The surface that this binder covers is mostly helix, bordered by loops and a little strand, and rich in asparagines and charged side chains. It belongs to a bacterial reactive intermediate/imine deaminase, and the 94-residue minibinder meets it with its first and second helices.

Target sequence: MILNSMKKVLDTPNSPKAVGTYNQAVESNNFIFTSGQVGIDLSSNKLVEGGISNEVNQVLQNIESILNDANLNKNHIIKLTVFLIDLNQFEIVNESFKRFFGNIDFPARSTVEVSKLPLGANIEIECIASK

Starting design: NNEGAVLTKLEKRAVLRDERFDAMDKLNAMLKRIRAESTDKSEDEVREMGRAVSYGFQAGMQEVKKLAKTKKEIRAATAAVLKASAAAEEKALQ

Modelled complex:
Amino acid sequence: MILNSMKKVLDTPNSPKAVGTYNQAVESNNFIFTSGQVGIDLSSNKLVEGGISNEVNQVLQNIESILNDANLNKNHIIKLTVFLIDLNQFEIVNESFKRFFGNIDFPARSTVEVSKLPLGANIEIECIASK
Amino acid sequence: NNEGAVLTKLEKRAVLRDERFDAMDKLNAMLKRIRAESTDKSEDEVREMGRAVSYGFQAGMQEVKKLAKTKKEIRAATAAVLKASAAAEEKALQ
């Protein structure tokens, strides 16, 4: 009971490590909240090249790795918040999500345009998952 | 369909994405089974059992990404990763 009354930190070697005043994810009760993920490739520790489509795919992989550390998967995603530098790229995100989720019902979603993202990324996504 | 041809960077990324998608379905089924067959264990124990499978899977898929150059190599190496993951799953459930 006491352990479940406070937040639990999630930290996996299979997603880019937190390098600032945040954790990869925290859990409270039955919900997992990830930090916003950008398209950092784990092996190079750099933003993937080749544009936003490659970044989206890498972001989704990073989120999956975090959820897998809690023995969860993409079926447990209930909300994605998408931050884009260019909202006109909305359709590229949609195509990546269609491929990623396949036959799974899509989660709730917000998509907004922002002026800047970390490391000059074109996209950042944060995830809420439920057990 | 020359699956032995060396892939360009762009081609390799697309093949890896598709192959990883299919492989992730199998990993997720293993994690689901671990949870379903471990109802007598604590949440921390279930997560540790899942990590015994997912850490090896993720490390193996990173090696496929680094080393494989052809579609045939990606498929064979991914199959080997999945076989090792399945063995880890059975060990975790013993």

Every structure and every shift in binding described here comes from computation, and none was measured. Each round changes the binder and compares it with the baseline, the best design up to that point.

## Round 1: R47P

What happens when R47P puts a proline into the binder's second helix? Predicted binding is much weaker, and the starting design remains the baseline. There, R47 forms a salt bridge with the target's E27 and rests against A70, though it also lies near the positive K8 and K131. The variant cannot be placed reliably on the target. Proline removes the charge and tends to disrupt helices, and either effect could be responsible.

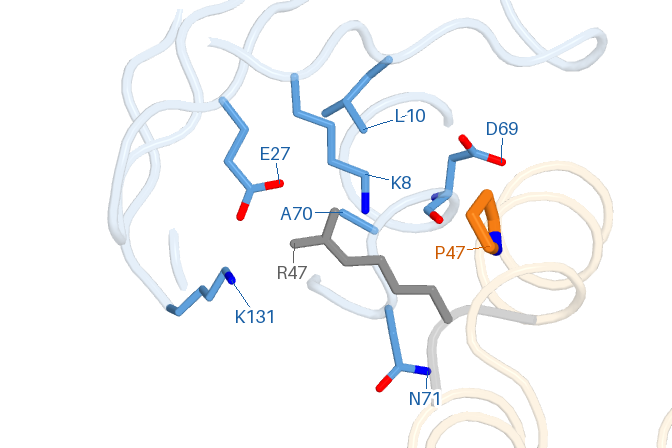
R47P overlaid on the earlier pose near target K8, E27, A70 and K131, with the old side chain gray, the new one orange and target residues blue. In every panel, a dashed line is a polar contact in that particular model; the text goes by what most predictions agree on, which may be fewer bonds.

## Round 2: R17K and R35F

How does the first helix take R17K together with R35F? The pair is predicted to bind far worse and is dropped. In the baseline, R17 lies against target N57, while R35 hydrogen-bonds to target N71 and the backbone of A70. Lysine keeps its predecessor's charge, whereas a phenylalanine ring cannot donate those hydrogen bonds. That makes R35F the likelier cause, but the changes came together and no dependable complex emerges.

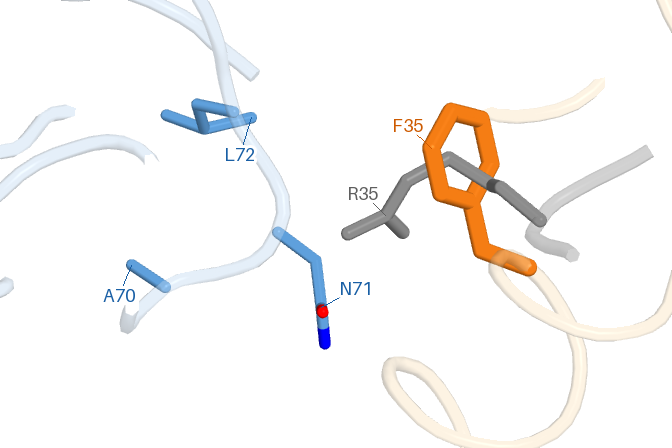
R35F beside target A70, N71 and L72.

## Round 3: R51Y

Can tyrosine stand in for arginine on the second helix, as R51Y? This variant is expected to be a much weaker binder, so R51 stays. The arginine holds the target's D69 through a salt bridge, a hydrogen bond to its backbone and close packing. Tyrosine has no positive charge to offer the aspartate, which may be why its placement on the target is uncertain.

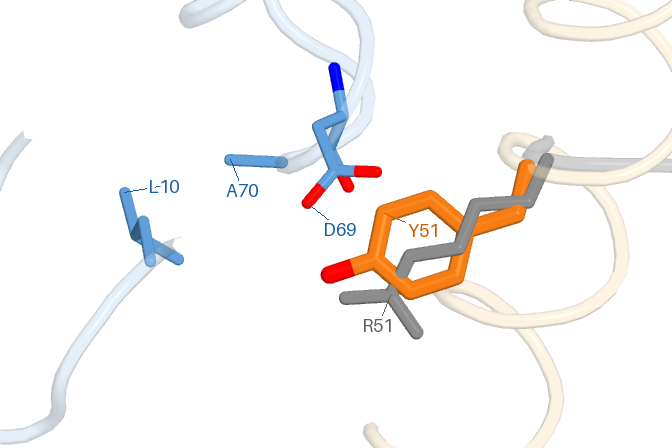
R51Y superimposed on the earlier pose, with target L10, D69 and A70.

## Round 4: Q58N

What does Q58N, which shortens a second-helix side chain by one carbon, do? It makes predicted binding weaker, and the baseline holds. Binder Q58 touches N14 in a target loop. Asparagine keeps the amide but may lack the reach, although without a trustworthy model of the variant's complex this is only an inference.

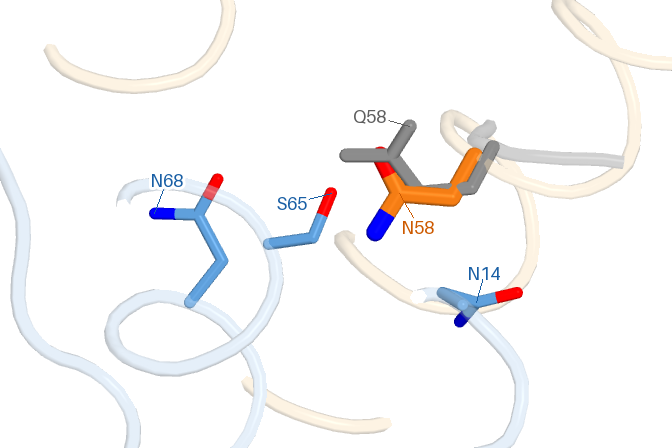
Q58N near target N14, S65 and N68.

## Round 5: L31M and R51N

How does the design fare with a change on each helix, L31M and R51N? It is predicted to bind much worse, and neither change is kept. Baseline L31 sits against target N68, and methionine is a fairly similar hydrophobic residue. Asparagine at 51, however, cannot form the salt bridge with target D69. That loss could explain the lack of a clear binding position, though the effect of L31M is unknown.

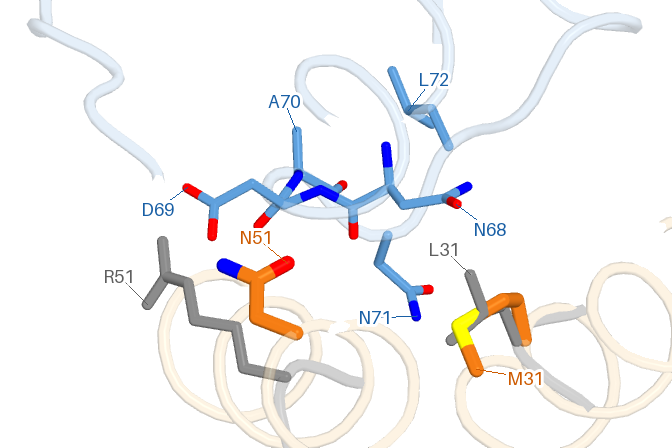
R51N and L31M laid over the earlier pose, with target N68, D69, A70 and N71.

## Round 6: R51E

What if R51E reverses the charge at this position? Predicted binding is far weaker, leaving the baseline as it is. Glutamate would face target D69 with a like charge where arginine had an opposite one, and no convincing complex is found. Together with the tyrosine and asparagine variants, this suggests that position 51 needs a long, positive side chain.

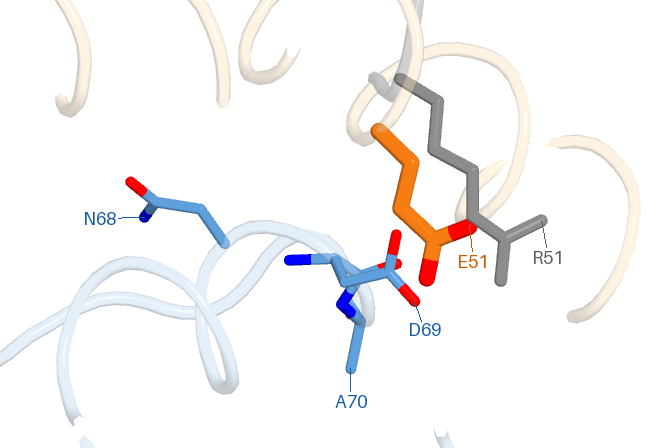
R51E set onto the earlier pose beside target N68, D69 and A70.

## Round 7: R17T and Q62R

What follows when R17T removes an arginine from the first helix and Q62R adds one to the second? The design is predicted to bind far better and becomes the baseline. T17 still lies against target N57. Where Q62 only grazed target L42 and S43, the longer R62 hydrogen-bonds to target N14.

Elsewhere, binder K9 gains a salt bridge with target E49, and binder F21 now meets target N57. A smaller residue at 17 may let the first helix settle closer while R62 secures the second, but their contributions cannot be separated.

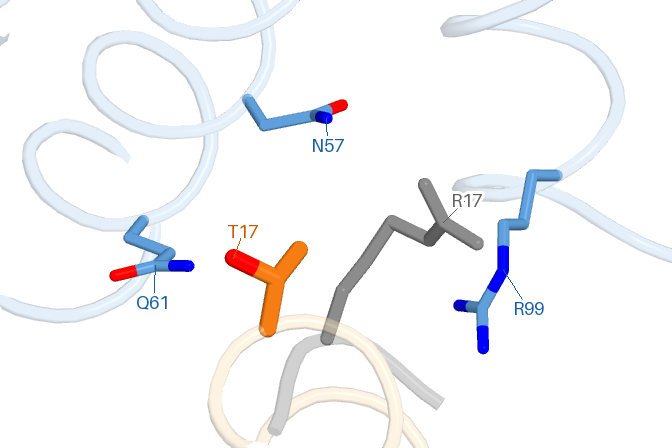
R17T with target N57, Q61 and R99.

## Round 8: D18Q and R47L

How does the new baseline respond when D18Q and R47L each neutralize a charge? The result is expected to be a far weaker binder and is set aside. D18, on the first helix, pairs with target R99. R47 pairs with target E27 and, in this baseline, also hydrogen-bonds to the backbone of A70. Neither replacement can form a salt bridge, so either could account for the poorly defined complex.

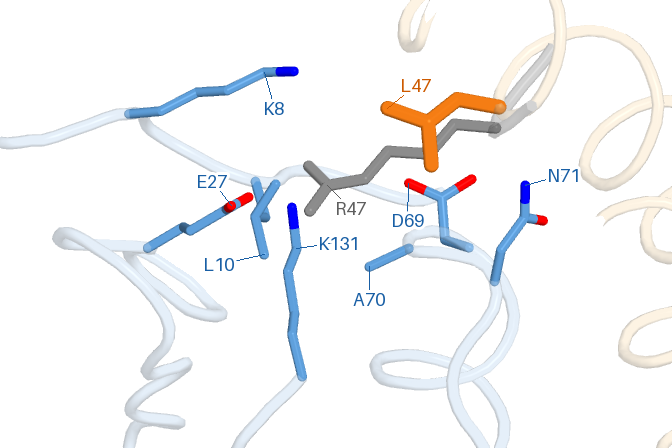
R47L among target K8, E27, A70 and K131.

## Round 9: V46T and R51N

Where does combining V46T with R51N on the second helix lead? To much weaker predicted binding, so both are discarded. Binder V46 rests on target N71, and threonine offers a similar shape with more polarity. No reliable bound arrangement emerges. Given the earlier changes at 51, the missing salt bridge with target D69 seems sufficient explanation, leaving V46T unjudged.

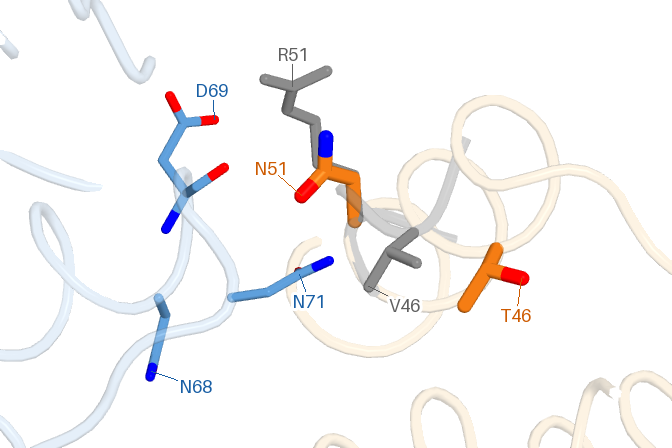
R51N and V46T near target N68, D69 and N71.

## Round 10: L31S

What does a small polar residue do in the first helix, with L31S alone? This variant is predicted to bind far worse, and leucine is retained. L31 presses against target N68, and serine would fill much less of that space. It also favors helices less than leucine does. Both effects are plausible, since the prediction gives no firm complex to inspect.

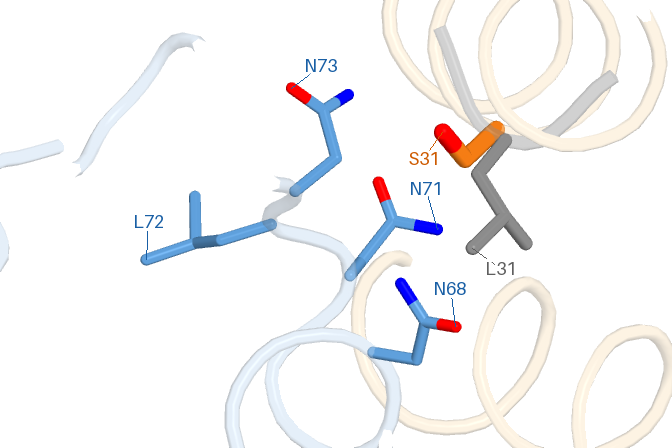
L31S overlaid on the earlier pose, with target N68, N71, L72 and N73.

## Round 11: L31T

Does the somewhat larger threonine of L31T behave differently? Predicted binding is again far weaker than for the baseline, which stands. Threonine has one more methyl group than serine but is still short and polar, and this variant's position on the target is also unresolved. Leucine's hydrophobic bulk appears to matter beside target N68, even though that partner is polar.

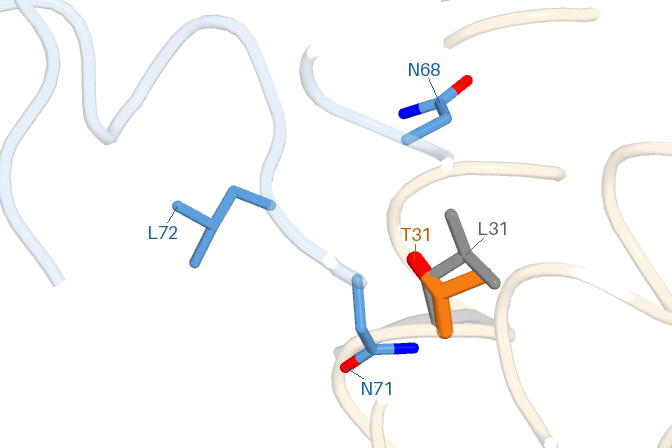
L31T placed on the earlier pose next to target N68, N71 and L72.

## Round 12: R20N and R47S

What comes of trading two arginines for short polar residues, R20N and R47S? The design is expected to be a much weaker binder and is not carried forward. On the first helix, R20 lies along target Q61 and hydrogen-bonds to it, while R47 on the second reaches target E27 and A70. The replacements probably fall short of those partners, but the uncertain model cannot show which loss matters more.

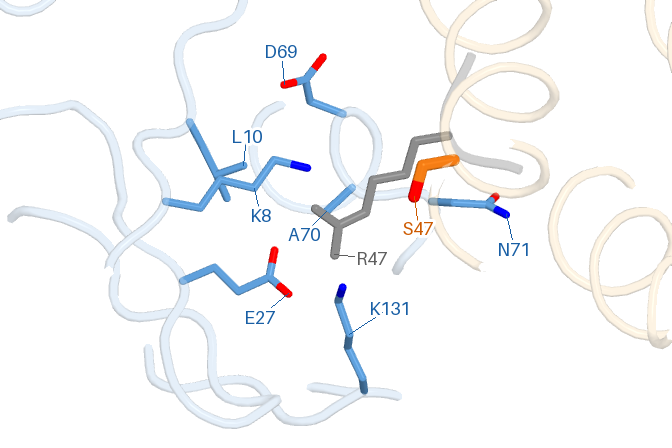
R47S with target K8, E27, A70 and K131.

## Round 13: R35A and R47K

How does R35A fare alongside the charge-preserving R47K? Together they are predicted to bind much worse, and both arginines stay. Alanine cannot reproduce R35's hydrogen bonds to target A70 and N71. Lysine could still pair with target E27, but lacks arginine's broad hydrogen-bonding group. With no credible complex and both changes made at once, it remains open whether lysine alone would serve.

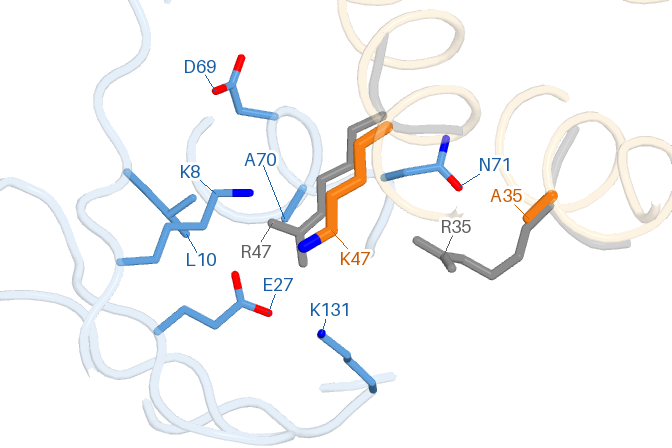
R47K and R35A superimposed on the earlier pose near target E27, A70, N71 and K131.

## Round 14: Q58Y

What happens when Q58Y brings an aromatic ring to the second helix? Predicted binding is far stronger, and this becomes the baseline. Y58 keeps glutamine's contact with target N14, extends across S65 and N68, and hydrogen-bonds to N68. On the first helix, F21 and M24 also gain contact with target Q61.

Tyrosine seems to span the space between the target's loop and helix, offering a broad ring for packing and a polar tip. That reading also fits the weaker prediction for the shorter asparagine.

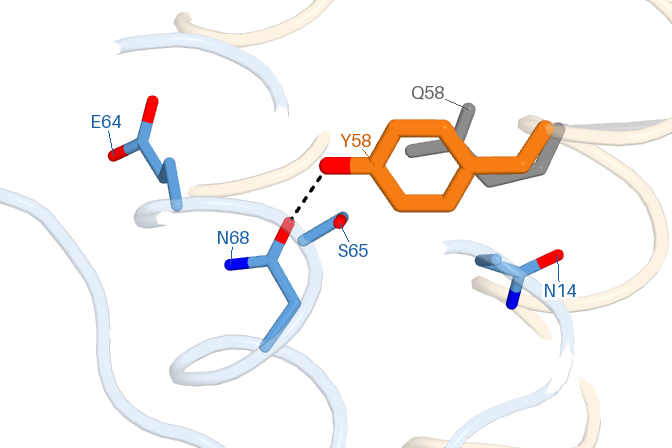
Q58Y among target N14, E64, S65 and N68.

## Round 15: K32N

What is the effect of K32N, which swaps a long charged side chain on the first helix for a short amide? The variant is predicted to bind better and takes over as the baseline. K32 had no consistent partner, whereas N32 hydrogen-bonds to target N73, perhaps because the compact amide sits at a suitable distance.

Nearby, binder R35 trades its earlier hydrogen bond and packing with target N71 for a bond to that residue's backbone. Binder E43 also comes near the like-charged target E27, apparently a tolerable cost.

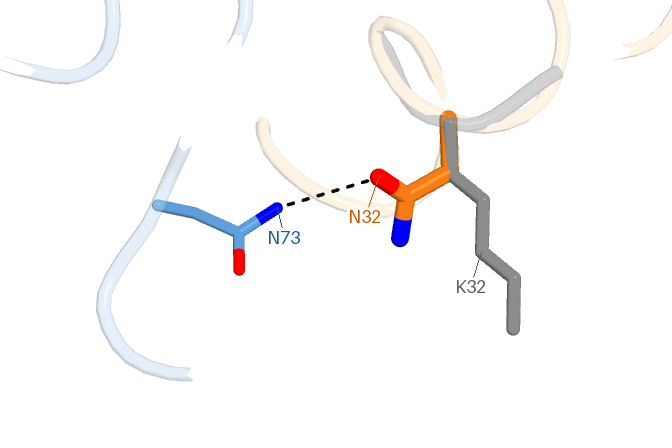
K32N beside target N73.

## Round 16: T17I and D18W

How do larger, more hydrophobic neighbors, T17I and D18W, suit the first helix? The design is expected to be a weaker binder, so the baseline is unchanged. I17 still touches target N57 and adds a backbone hydrogen bond with Q61. W18 lies against target N57 and R99, but gives up D18's salt bridge and backbone hydrogen bond with R99.

Binder D22 also loses its salt bridge with R99, while R13 and R62 lose contact with target N54 and L42, respectively. New packing of binder E43 on target K131 and binder K65 on target S43 does not appear to compensate. Losing the acidic partners of R99 is a plausible cause, though neither change is tested alone.

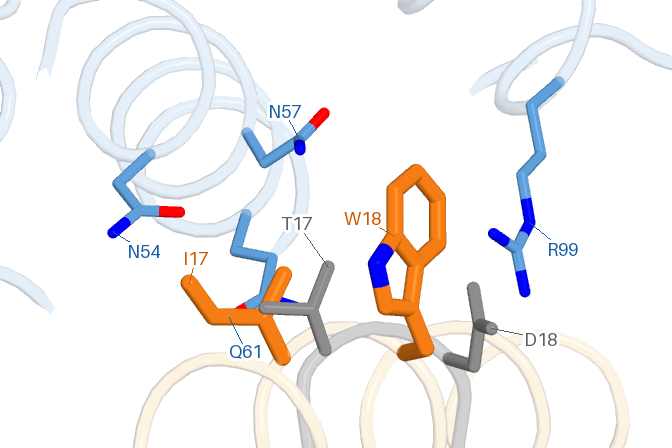
T17I and D18W with target N54, N57, Q61 and R99.

## What this target wants from a binder

The best design overall is that of round 15, which carries R17T, K32N, Q58Y and Q62R. Its complex is modelled with confidence, and its predicted binding is far stronger than that of the starting design.

Final sequence: NNEGAVLTKLEKRAVLTDERFDAMDKLNAMLNRIRAESTDKSEDEVREMGRAVSYGFYAGMREVKKLAKTKKEIRAATAAVLKASAAAEEKALQ

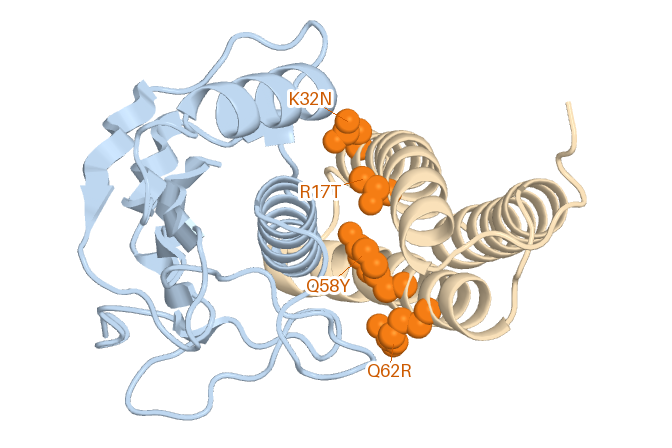
The whole final complex, with the target pale blue, the binder pale orange and side chains that differ from the start as orange spheres.

The predictions favor a binder that grips the target around N68 and D69. Single changes give the clearest guidance: arginine at binder position 51 for target D69, leucine at 31 against N68, tyrosine at 58 spanning N14, S65 and N68, and asparagine at 32 for N73.

With less certainty, because the evidence comes mostly from paired changes, they favor arginines at binder positions 20, 35, 47 and 62, facing target Q61, N71, E27 and N14, respectively. They also favor threonine at 17 and acidic residues at 18 and 22 for target R99, beside the patch covered by binder F21, which is never varied.

The predictions argue against proline at 47, a neutral or negative residue at 51, small polar residues at 31, a shorter side chain at 58, and hydrophobic bulk at 17 and 18 that comes at the expense of the salt bridges with target R99.